The target is an Hpt domain-containing protein from a Betaproteobacteria bacterium. The site is a mostly helical surface mixing charged and nonpolar side chains, and the binder is an antibody Fv. All structures and binding effects described here come from computation rather than measurement.

Target sequence: MLLDRELIAEIRRIEQATGRDDLFSGFVRSLERSLAGFGTAFSDYIARGDTSAAARAAHTLKGGCRQLGAQALGDLFADIERWAKAGDYAEAKRAFDGGAGLITQSLEELKRA

Starting design: VH: EVQLVESGGGLIQPGGSLRLSCVVSGFTGVPADISWIRQAPGKGLEWVSVIDDDGGTYYADSVKGRFTISRDSSQNTLYLQMNSLRAEDTAVYYCAREEFASTAWGQGTLVTVSS VL: DIQMTQSPSPLSASVGDRVTITCQASQDISDNLNWYQQKPGKAPKLLIHDASYLAAGVPSRFSGSGSGTDFTFTISSLQPEDIATYYCQQDYSIPLTFGGGTKVEIK

Co-folded model of the target and the binder:
């Protein structure tokens, strides 16, 4: 399931209750920027041998995706985090590169949600 | 809305132990990181520990080996086990949970480590 | 560890003034920078996340900007209820670290 529609509906109820119409869209823009920068940031951490920072970068995207209802994308970054923690950076990078379509589709769906 | 309530603070001598609790209630169906942050009297905020949504635990260097973060199987109560307490551990201890577009914080519980 | 340096501290301003607080990270942290408000005796409250996005229920007079190492927090028109200490905090890497705080007072 690409998106958790029930979770997104809950987030929209929170927006309505607070009188805001830009909370969800603001998070989506932040997630989009973080996704766009992930490949470069991850490669830099690997080059420095900073396993903790590499795993943390994936962890942050996993959390952001899941809290916005992007469950499939969250699962992708959960896999990337696990590979980074294990030091298997080749598998982590392969997973990220192979997820380009998922990233694009998930962002398109989030923007319409 | 998510609510957090810390408890377990008190006065303890150096070298002693305390266990803090953080009870989480409200909208908690989404996995989230939950942190302990402390603030010494009159000082700034210092991150202490986090337990992430898959159970990974991380610690500030100042508490590593002495403090242990955990949660019960229901995931609605978090603990901070504090061993080998020192005077510099004196602080108000807050728990905080990442929420959509916000962070939920408890009211804090005071730990005083003094002879 | 990533060091976070805030300035000014402290800060005095009049009601209605534009207040600007800066935060500098010791390394590139992208936009992974949060701003907190803390009033005496209370828990901190998140105002800005990811450098520039307002948290739920936060008035629009608060704003943030920046990326990389240099970040700015602004109150466009200071109100009496804005008396507080403001902290920046990076969540780019563990250990998570806070700036030293900026106490804002009304003169």
């Amino acid at each position: 399931m690409l998106l958790d529609r029930e979770l997104i509906a809950e987030i929209r109820r929170i927006e309505q209750a607070t009188g805001r119409d830009d909370l969800f869209s603001g998070f989506v823009r932040s997630l989009e920027r973080s996704l766009a920068g992930f490949g470069t940031a991850f490669s830099d951490y690997i080059a420095r041998g900073d396993t903790s920072a590499a795993a943390r970068a994936a962890h942050t995207l996993k959390g952001g995706c899941r809290q916005l209802g992007a469950q499939a994308l969250g699962d992708l970054f959960a896999d990337i985090e696990r590979w980074a923690k294990a030091g298997d950076y080749a598998e982590a990078k392969r997973a990220f590169d192979g997820g380009a379509g998922l990233i694009t589709q998930s962002l398109e769906e989030l923007k319409r949600a | 809305e998510v609510q957090l309530v810390e408890s377990g603070g008190g006065l303890i001598q150096p070298g002693g132990s305390l266990r803090l609790s953080c009870v989480v209630s409200g909208f908690t169906g989404v996995p989230a990181d939950i942190s302990w942050i402390r603030q010494a009297p009159g000082k700034g905020l210092e991150w202490v520990s986090v337990i992430d949504d898959d159970g990974g635990t991380y610690y500030a260097d100042s508490v590593k080996g002495r403090f242990t973060i955990s949660r019960d199987s229901s995931q609605n109560t978090l603990y901070l086990q504090m061993n080998s307490l020192r005077a510099e551990d004196t602080a108000v201890y807050y728990c905080a949970r990442e929420e959509f577009a916000s962070t939920a914080w408890g009211q804090g519980t005071l730990v005083t480590v003094s002879s | 560890d990533i060091q976070m340096t805030q300035s000014p501290s402290p800060l005095s301003a009049s009601v209605g003034d534009r207040v600007t607080i800066t935060c500098q990270a010791s390394q590139d942290i992208s936009d992974n920078l949060n701003w907190y408000q803390q009033k005496p005796g209370k828990a901190p409250k998140l105002l800005i996340h990811d450098a520039s996005y307002l948290a739920a229920g936060v008035p629009s007079r608060f704003s943030g900007s920046g990326s990389g190492t240099d970040f700015t927090f602004t109150i466009s028109s200071l109100q009496p209820e804005d008396i507080a200490t403001y902290y920046c905090q990076q969540d780019y890497s563990i250990p998570l670290t806070f700036g030293g705080g900026t106490k804002v007072e009304i003169k």

Numbering is sequential along each chain. Binder residues carry VH or VL, and residues without a chain label belong to the target. Each round is compared with the reference, the best design so far, initially the starting design.

Round 1 combines VH D52E, VH A101E and VL A55Q. VH Asp52 rests against His59 and pairs with Lys85 near Glu81, VH Ala101 touches target Phe27, and VL Ala55 has no stable contact. The predicted effect is strongly positive, and this becomes the reference. VH Glu52 keeps the same partners, VL Gln55 stays unengaged, and VH Glu101 hydrogen-bonds to Ser30 and Ser34. Elsewhere, Arg48 and Arg56 gain contacts, while VH Asp54 loses Lys62. A carboxylate suits serine hydroxyls and may explain the gain, though no substitution is isolated.

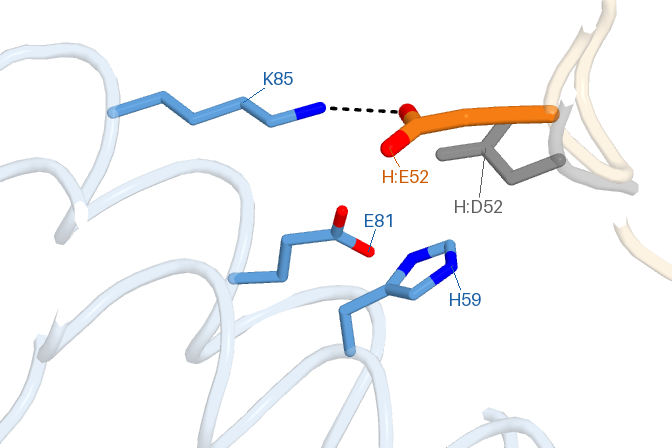
VH D52E beside His59, Glu81 and Lys85, with the old side chain gray, the new one orange and target residues blue. In every panel, a dashed line is a polar contact in that particular model; the text counts only contacts that most of the models share.

Round 2 tries VH Y58P, VL Y53K and VL L96I. VH Tyr58 grazes Lys85, VL Tyr53 lies against Arg33, and VL Leu96 against Arg56. Here the predicted effect is strongly negative. The proline and lysine make no lasting contact, and the isoleucine only brushes Arg56. Lysine may be repelled by Arg33, and proline may distort the backbone.

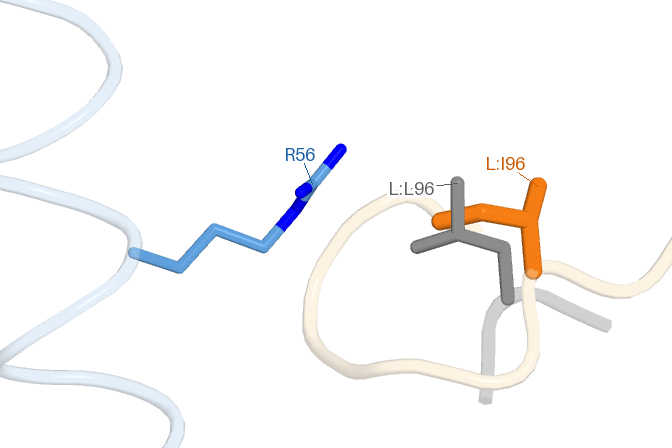
VL L96I with target Arg56.

Round 3 pairs VH F27L with VH D54E. VH Phe27 covers Leu7, Glu10, Ile11 and Ile14, while VH Asp54 has no steady partner. The predicted effect is negative. Leucine loses Leu7 and Ile11, perhaps being too small to span this patch. VH Glu54 forms salt bridges with Lys62 and Arg66 but also approaches the like-charged Glu81, which may offset them.

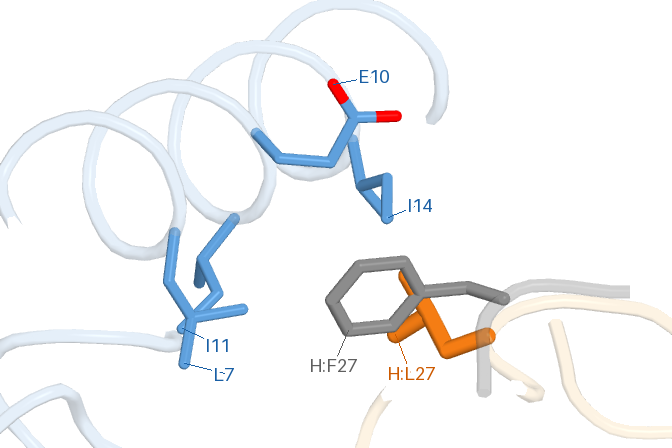
VH F27L with Leu7, Glu10, Ile11 and Ile14.

In round 4, VH F27K changes the same ring, and VL L96Q replaces the leucine against Arg56. The pair has a strongly negative predicted effect. The lysine leaves the patch and merely skims Gln67, while the glutamine hardly reaches Arg56. Both positions probably prefer nonpolar side chains.

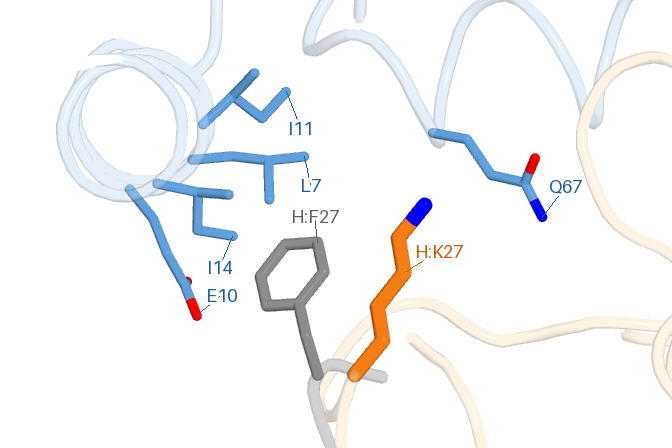
VH F27K with Leu7, Glu10, Ile11, Ile14 and Gln67.

Round 5 introduces VH G29P and VL S30N, where the glycine grazes Leu7 and the serine rests on Tyr45. The predicted effect is positive, and both substitutions enter the reference. VH Pro29 settles against Leu7, which VH Phe27 releases, and VL Asn30 hydrogen-bonds to Tyr45. Proline's nonpolar, rigid ring could help, as could the new hydrogen bond.

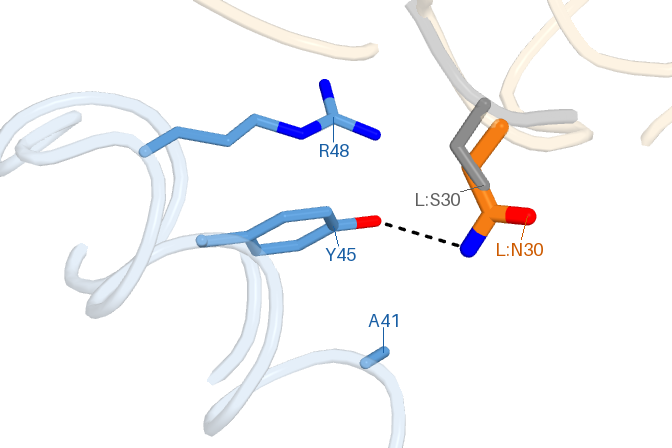
VL S30N with Ala41, Tyr45 and Arg48.

Round 6 makes VH D53S and VL D28N. VH Asp53 forms a salt bridge with Lys62, and VL Asp28 holds Arg48 through a salt bridge, packing and a backbone hydrogen bond. The predicted effect is strongly negative. Both neutral replacements keep only marginal contact, suggesting that charge matters at one or both positions.

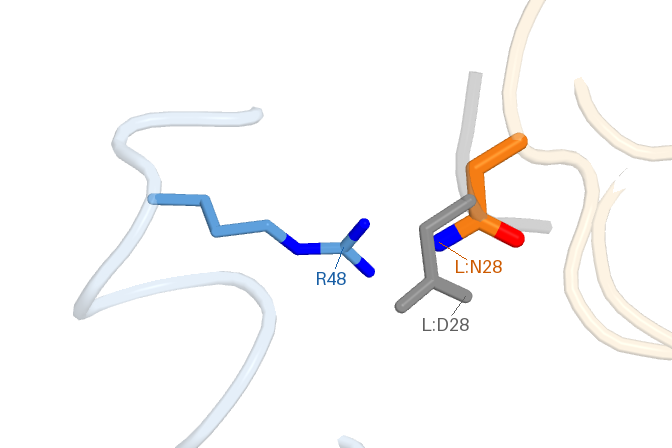
VL D28N with target Arg48.

Round 7 brings VH E99T and VL Q27T, at residues that lightly touch Gln67 and Asp50, respectively. Their predicted effect is strongly negative. VH Thr99 still grazes Gln67, and VL Thr27 has no stable contact, which explains little. However, VH Phe100 shifts from Ser30, Leu31 and Gly64 toward Ile11 and Ile14, so a rearranged CDR-H3 loop may be responsible.

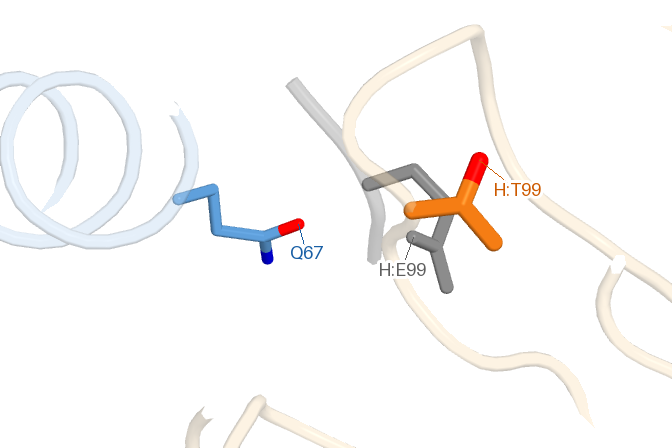
VH E99T with target Gln67.

Round 8 tests VH E101G and VL D91L. VH Glu101 hydrogen-bonds to Ser30, and VL Asp91 meets Arg56 with a salt bridge and a backbone hydrogen bond. The predicted effect comes out negative. Glycine loses contact, leucine retains only the backbone bond, and VH Phe100 slips off target Phe27 and Leu68. Losing either carboxylate could account for the decline.

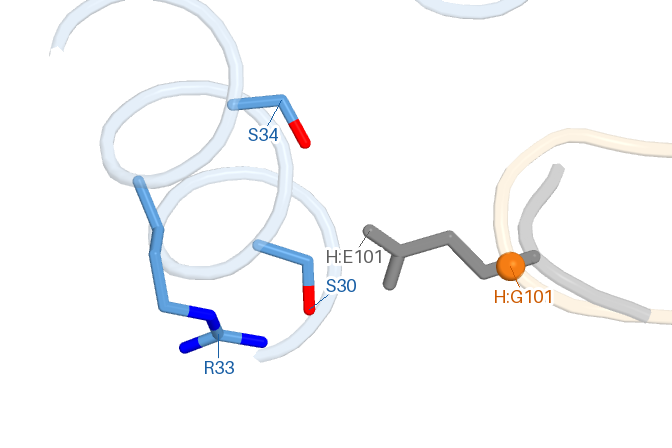
VH E101G with Ser30, Arg33 and Ser34.

Round 9 changes two neighbors, with VH E52Y and VH D53H. The glutamate touches His59 and pairs with Lys85, and the aspartate pairs with Lys62. The predicted effect is strongly negative. The antibody cannot be placed reliably, so its new contacts are unknown. Bulky, largely neutral rings presumably substitute poorly for acids facing lysines.

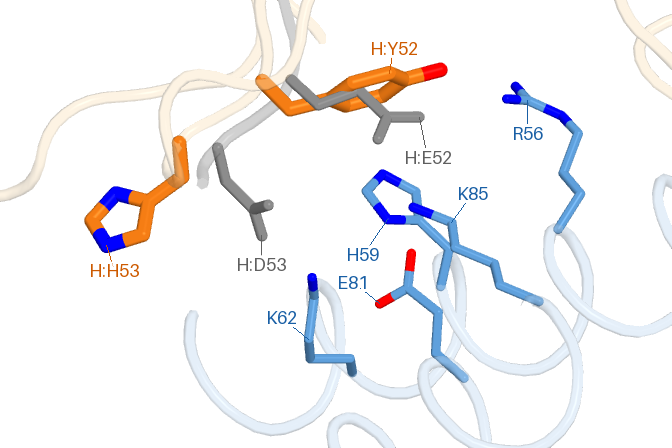
VH E52Y and VH D53H, laid onto the reference pose, with Arg56, His59, Lys62, Glu81 and Lys85.

Round 10 combines VH F27Y and VL A56Y. VH Phe27 lies on Glu10, Ile11 and Ile14, and VL Ala56 brushes Arg20. This gives a negative predicted effect. VL Tyr56 leans on Arg20, but VH Tyr27 loses Ile11, perhaps because its hydroxyl suits the patch poorly. The leucine and lysine variants lose Ile11 too.

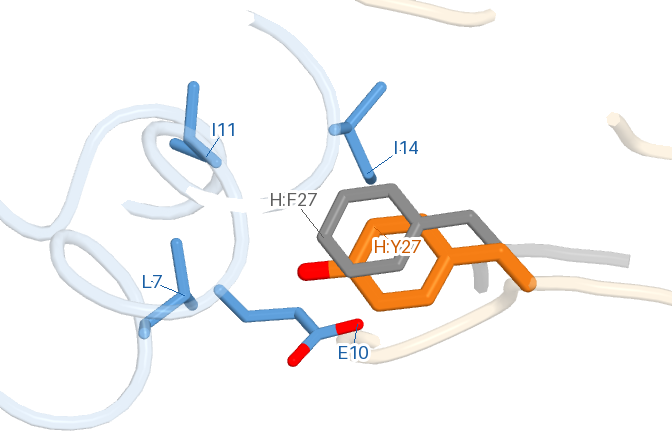
VH F27Y with Leu7, Glu10, Ile11 and Ile14.

Round 11 makes VH F100L and VL L96R. VH Phe100 nestles among target Phe27, Ser30, Leu31, Gly64 and Leu68, with a backbone hydrogen bond to Gln67, while VL Leu96 contacts Arg56. The predicted effect is strongly negative, and no trustworthy arrangement of the complex emerges. Leucine may underfill the pocket, the new arginine may repel Arg56, or both.

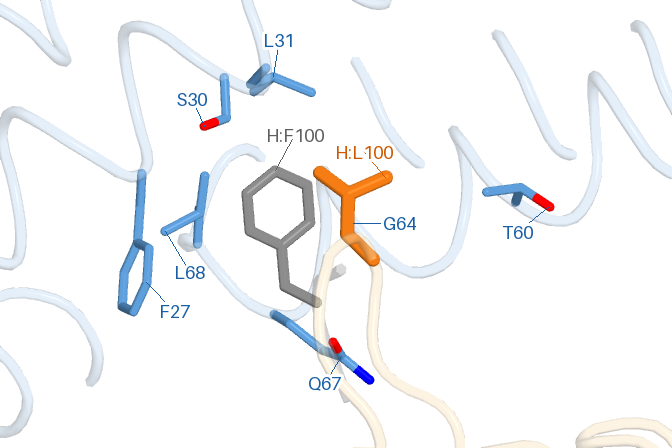
VH F100L with target Phe27, Ser30, Leu31, Gly64, Gln67 and Leu68.

Round 12 tries VL N32V and VL S93K. The asparagine hydrogen-bonds to Tyr45, and the serine skims Ser52 and Arg56. The predicted effect is positive, making this the reference. VL Val32 only grazes Tyr45, but VL Lys93 lies along Asp50 and Ser52 and forms a salt bridge with Asp50. That charge pairing plausibly outweighs the lost hydrogen bond.

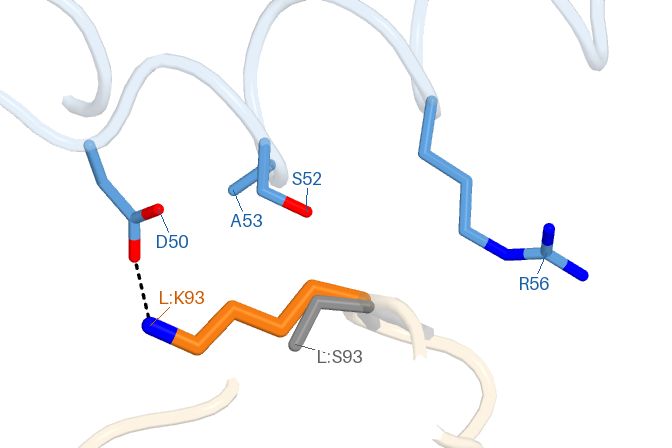
VL S93K with Asp50, Ser52, Ala53 and Arg56.

Round 13 pairs VL D28P with VL Y92R. VL Asp28 holds Arg48, while VL Tyr92 contacts Tyr45, Asp50 and Ala53 and hydrogen-bonds to Arg48 and Asp50. Together they have a negative predicted effect. The arginine keeps Tyr45 and Ala53 and bridges to Asp50, but neither new residue engages Arg48, which is the likely cost.

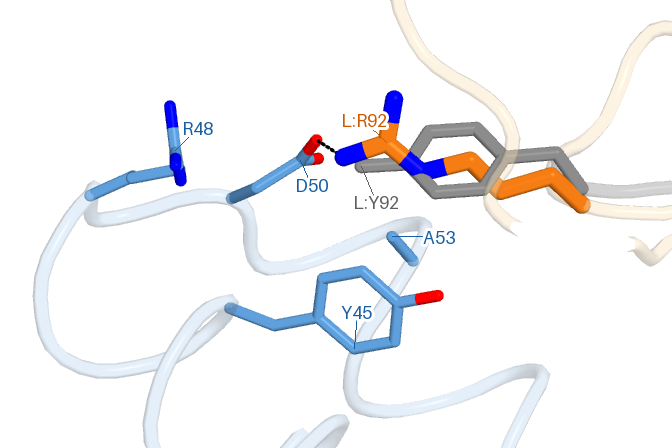
VL Y92R with Tyr45, Arg48, Asp50 and Ala53.

In round 14, VH F100Y alters the ring in the Leu31 and Leu68 pocket, and VL A56M replaces the alanine brushing Arg20. The predicted effect is about neutral, so the reference stands. Tyrosine adds hydrogen bonds to Ser34 and the backbone of Ser30 and Leu31 but loses target Phe27, while methionine touches Leu23. The new bonds may only repay the cost of burying a hydroxyl.

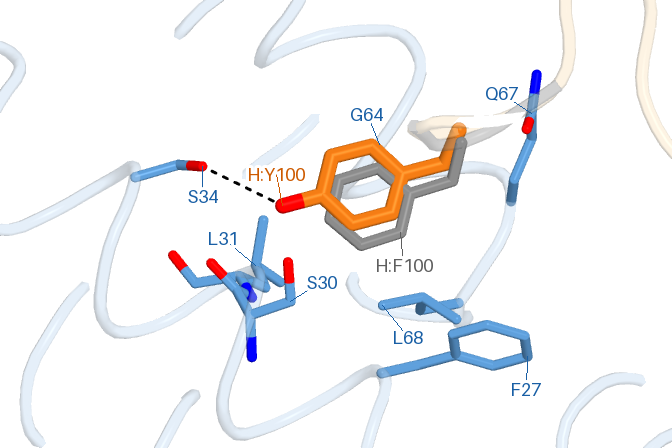
VH F100Y with target Phe27, Ser30, Leu31, Ser34, Gly64, Gln67 and Leu68.

Round 15 tests VH E52P and VL D28Q, replacing the acids paired with Lys85 and Arg48. The predicted effect is strongly negative. Proline loses Lys85 and scarcely touches His59, and glutamine only brushes Arg48. The missing salt bridges are a likely cause.

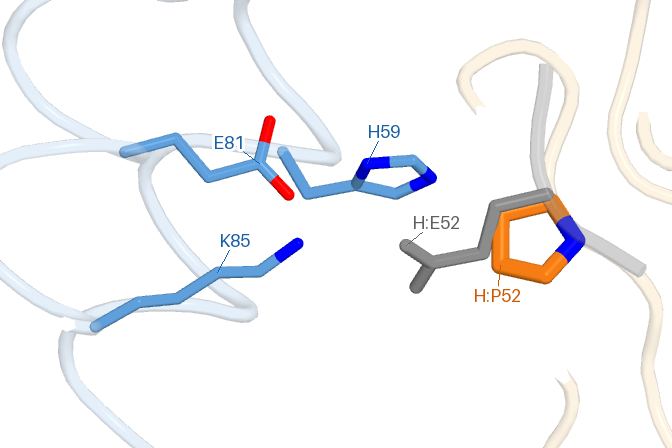
VH E52P with His59, Glu81 and Lys85.

Round 16 combines VH P29T, VL D28E and VL L96S, whose original residues contact Leu7, Arg48 and Arg56, respectively. A strongly negative predicted effect follows. Threonine and glutamate barely reach their partners, and serine loses contact. Since glutamate keeps the charge, side-chain length may also matter at VL position 28, though the other substitutions could share the cost.

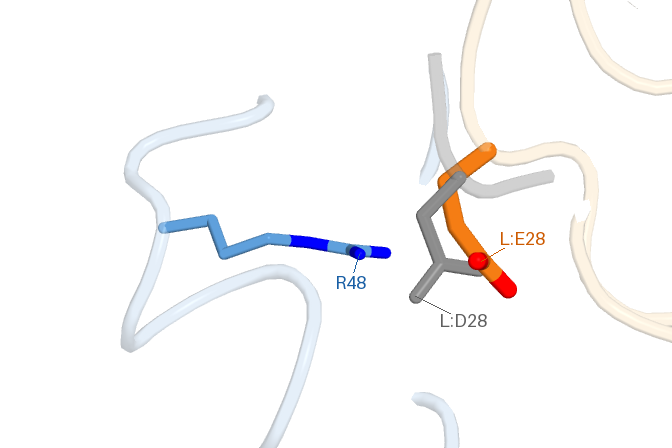
VL D28E with target Arg48.

The best design overall is the round 12 reference, carrying VH G29P, D52E and A101E with VL S30N, N32V, A55Q and S93K. Against the start, the predicted effect is strongly positive, and the interface is modelled with confidence.

Final design: VH: EVQLVESGGGLIQPGGSLRLSCVVSGFTPVPADISWIRQAPGKGLEWVSVIEDDGGTYYADSVKGRFTISRDSSQNTLYLQMNSLRAEDTAVYYCAREEFESTAWGQGTLVTVSS VL: DIQMTQSPSPLSASVGDRVTITCQASQDINDVLNWYQQKPGKAPKLLIHDASYLQAGVPSRFSGSGSGTDFTFTISSLQPEDIATYYCQQDYKIPLTFGGGTKVEIK

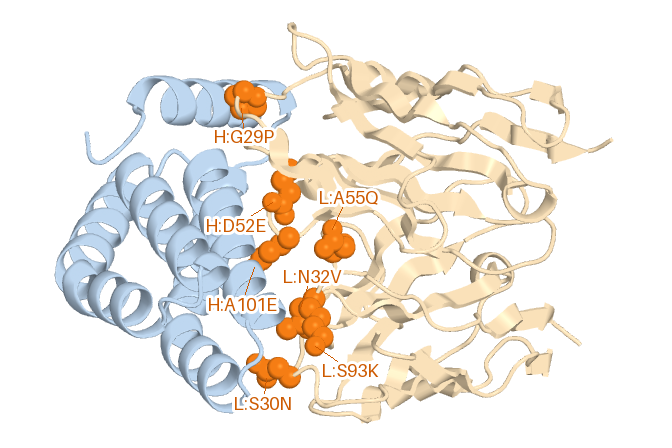
The final complex, with the target pale blue, the binder pale orange and side chains that differ from the start as orange spheres.

Because substitutions always come in groups, preferences at single positions remain inferences. The predictions favor acids facing the target's basic residues: VH Glu52 at Lys85, VH Asp53 at Lys62, VL Asp28 at Arg48, VL Asp91 at Arg56, and VH Glu101 at Arg33, where it also reaches Ser30 and Ser34. Around Tyr45 and Asp50, they favor hydrogen bonding from VL Asn30 and VL Tyr92 and a positive charge from VL Lys93.

For packing, they favor phenylalanine at VH 27 over Ile11 and Ile14, proline at VH 29 against Leu7, phenylalanine or tyrosine at VH 100, and leucine at VL 96. VH Glu99 appears worth keeping despite its slight contact. They argue against neutralizing the paired acids, shrinking the VH aromatic anchors, or placing positive charge beside Arg33 or Arg56.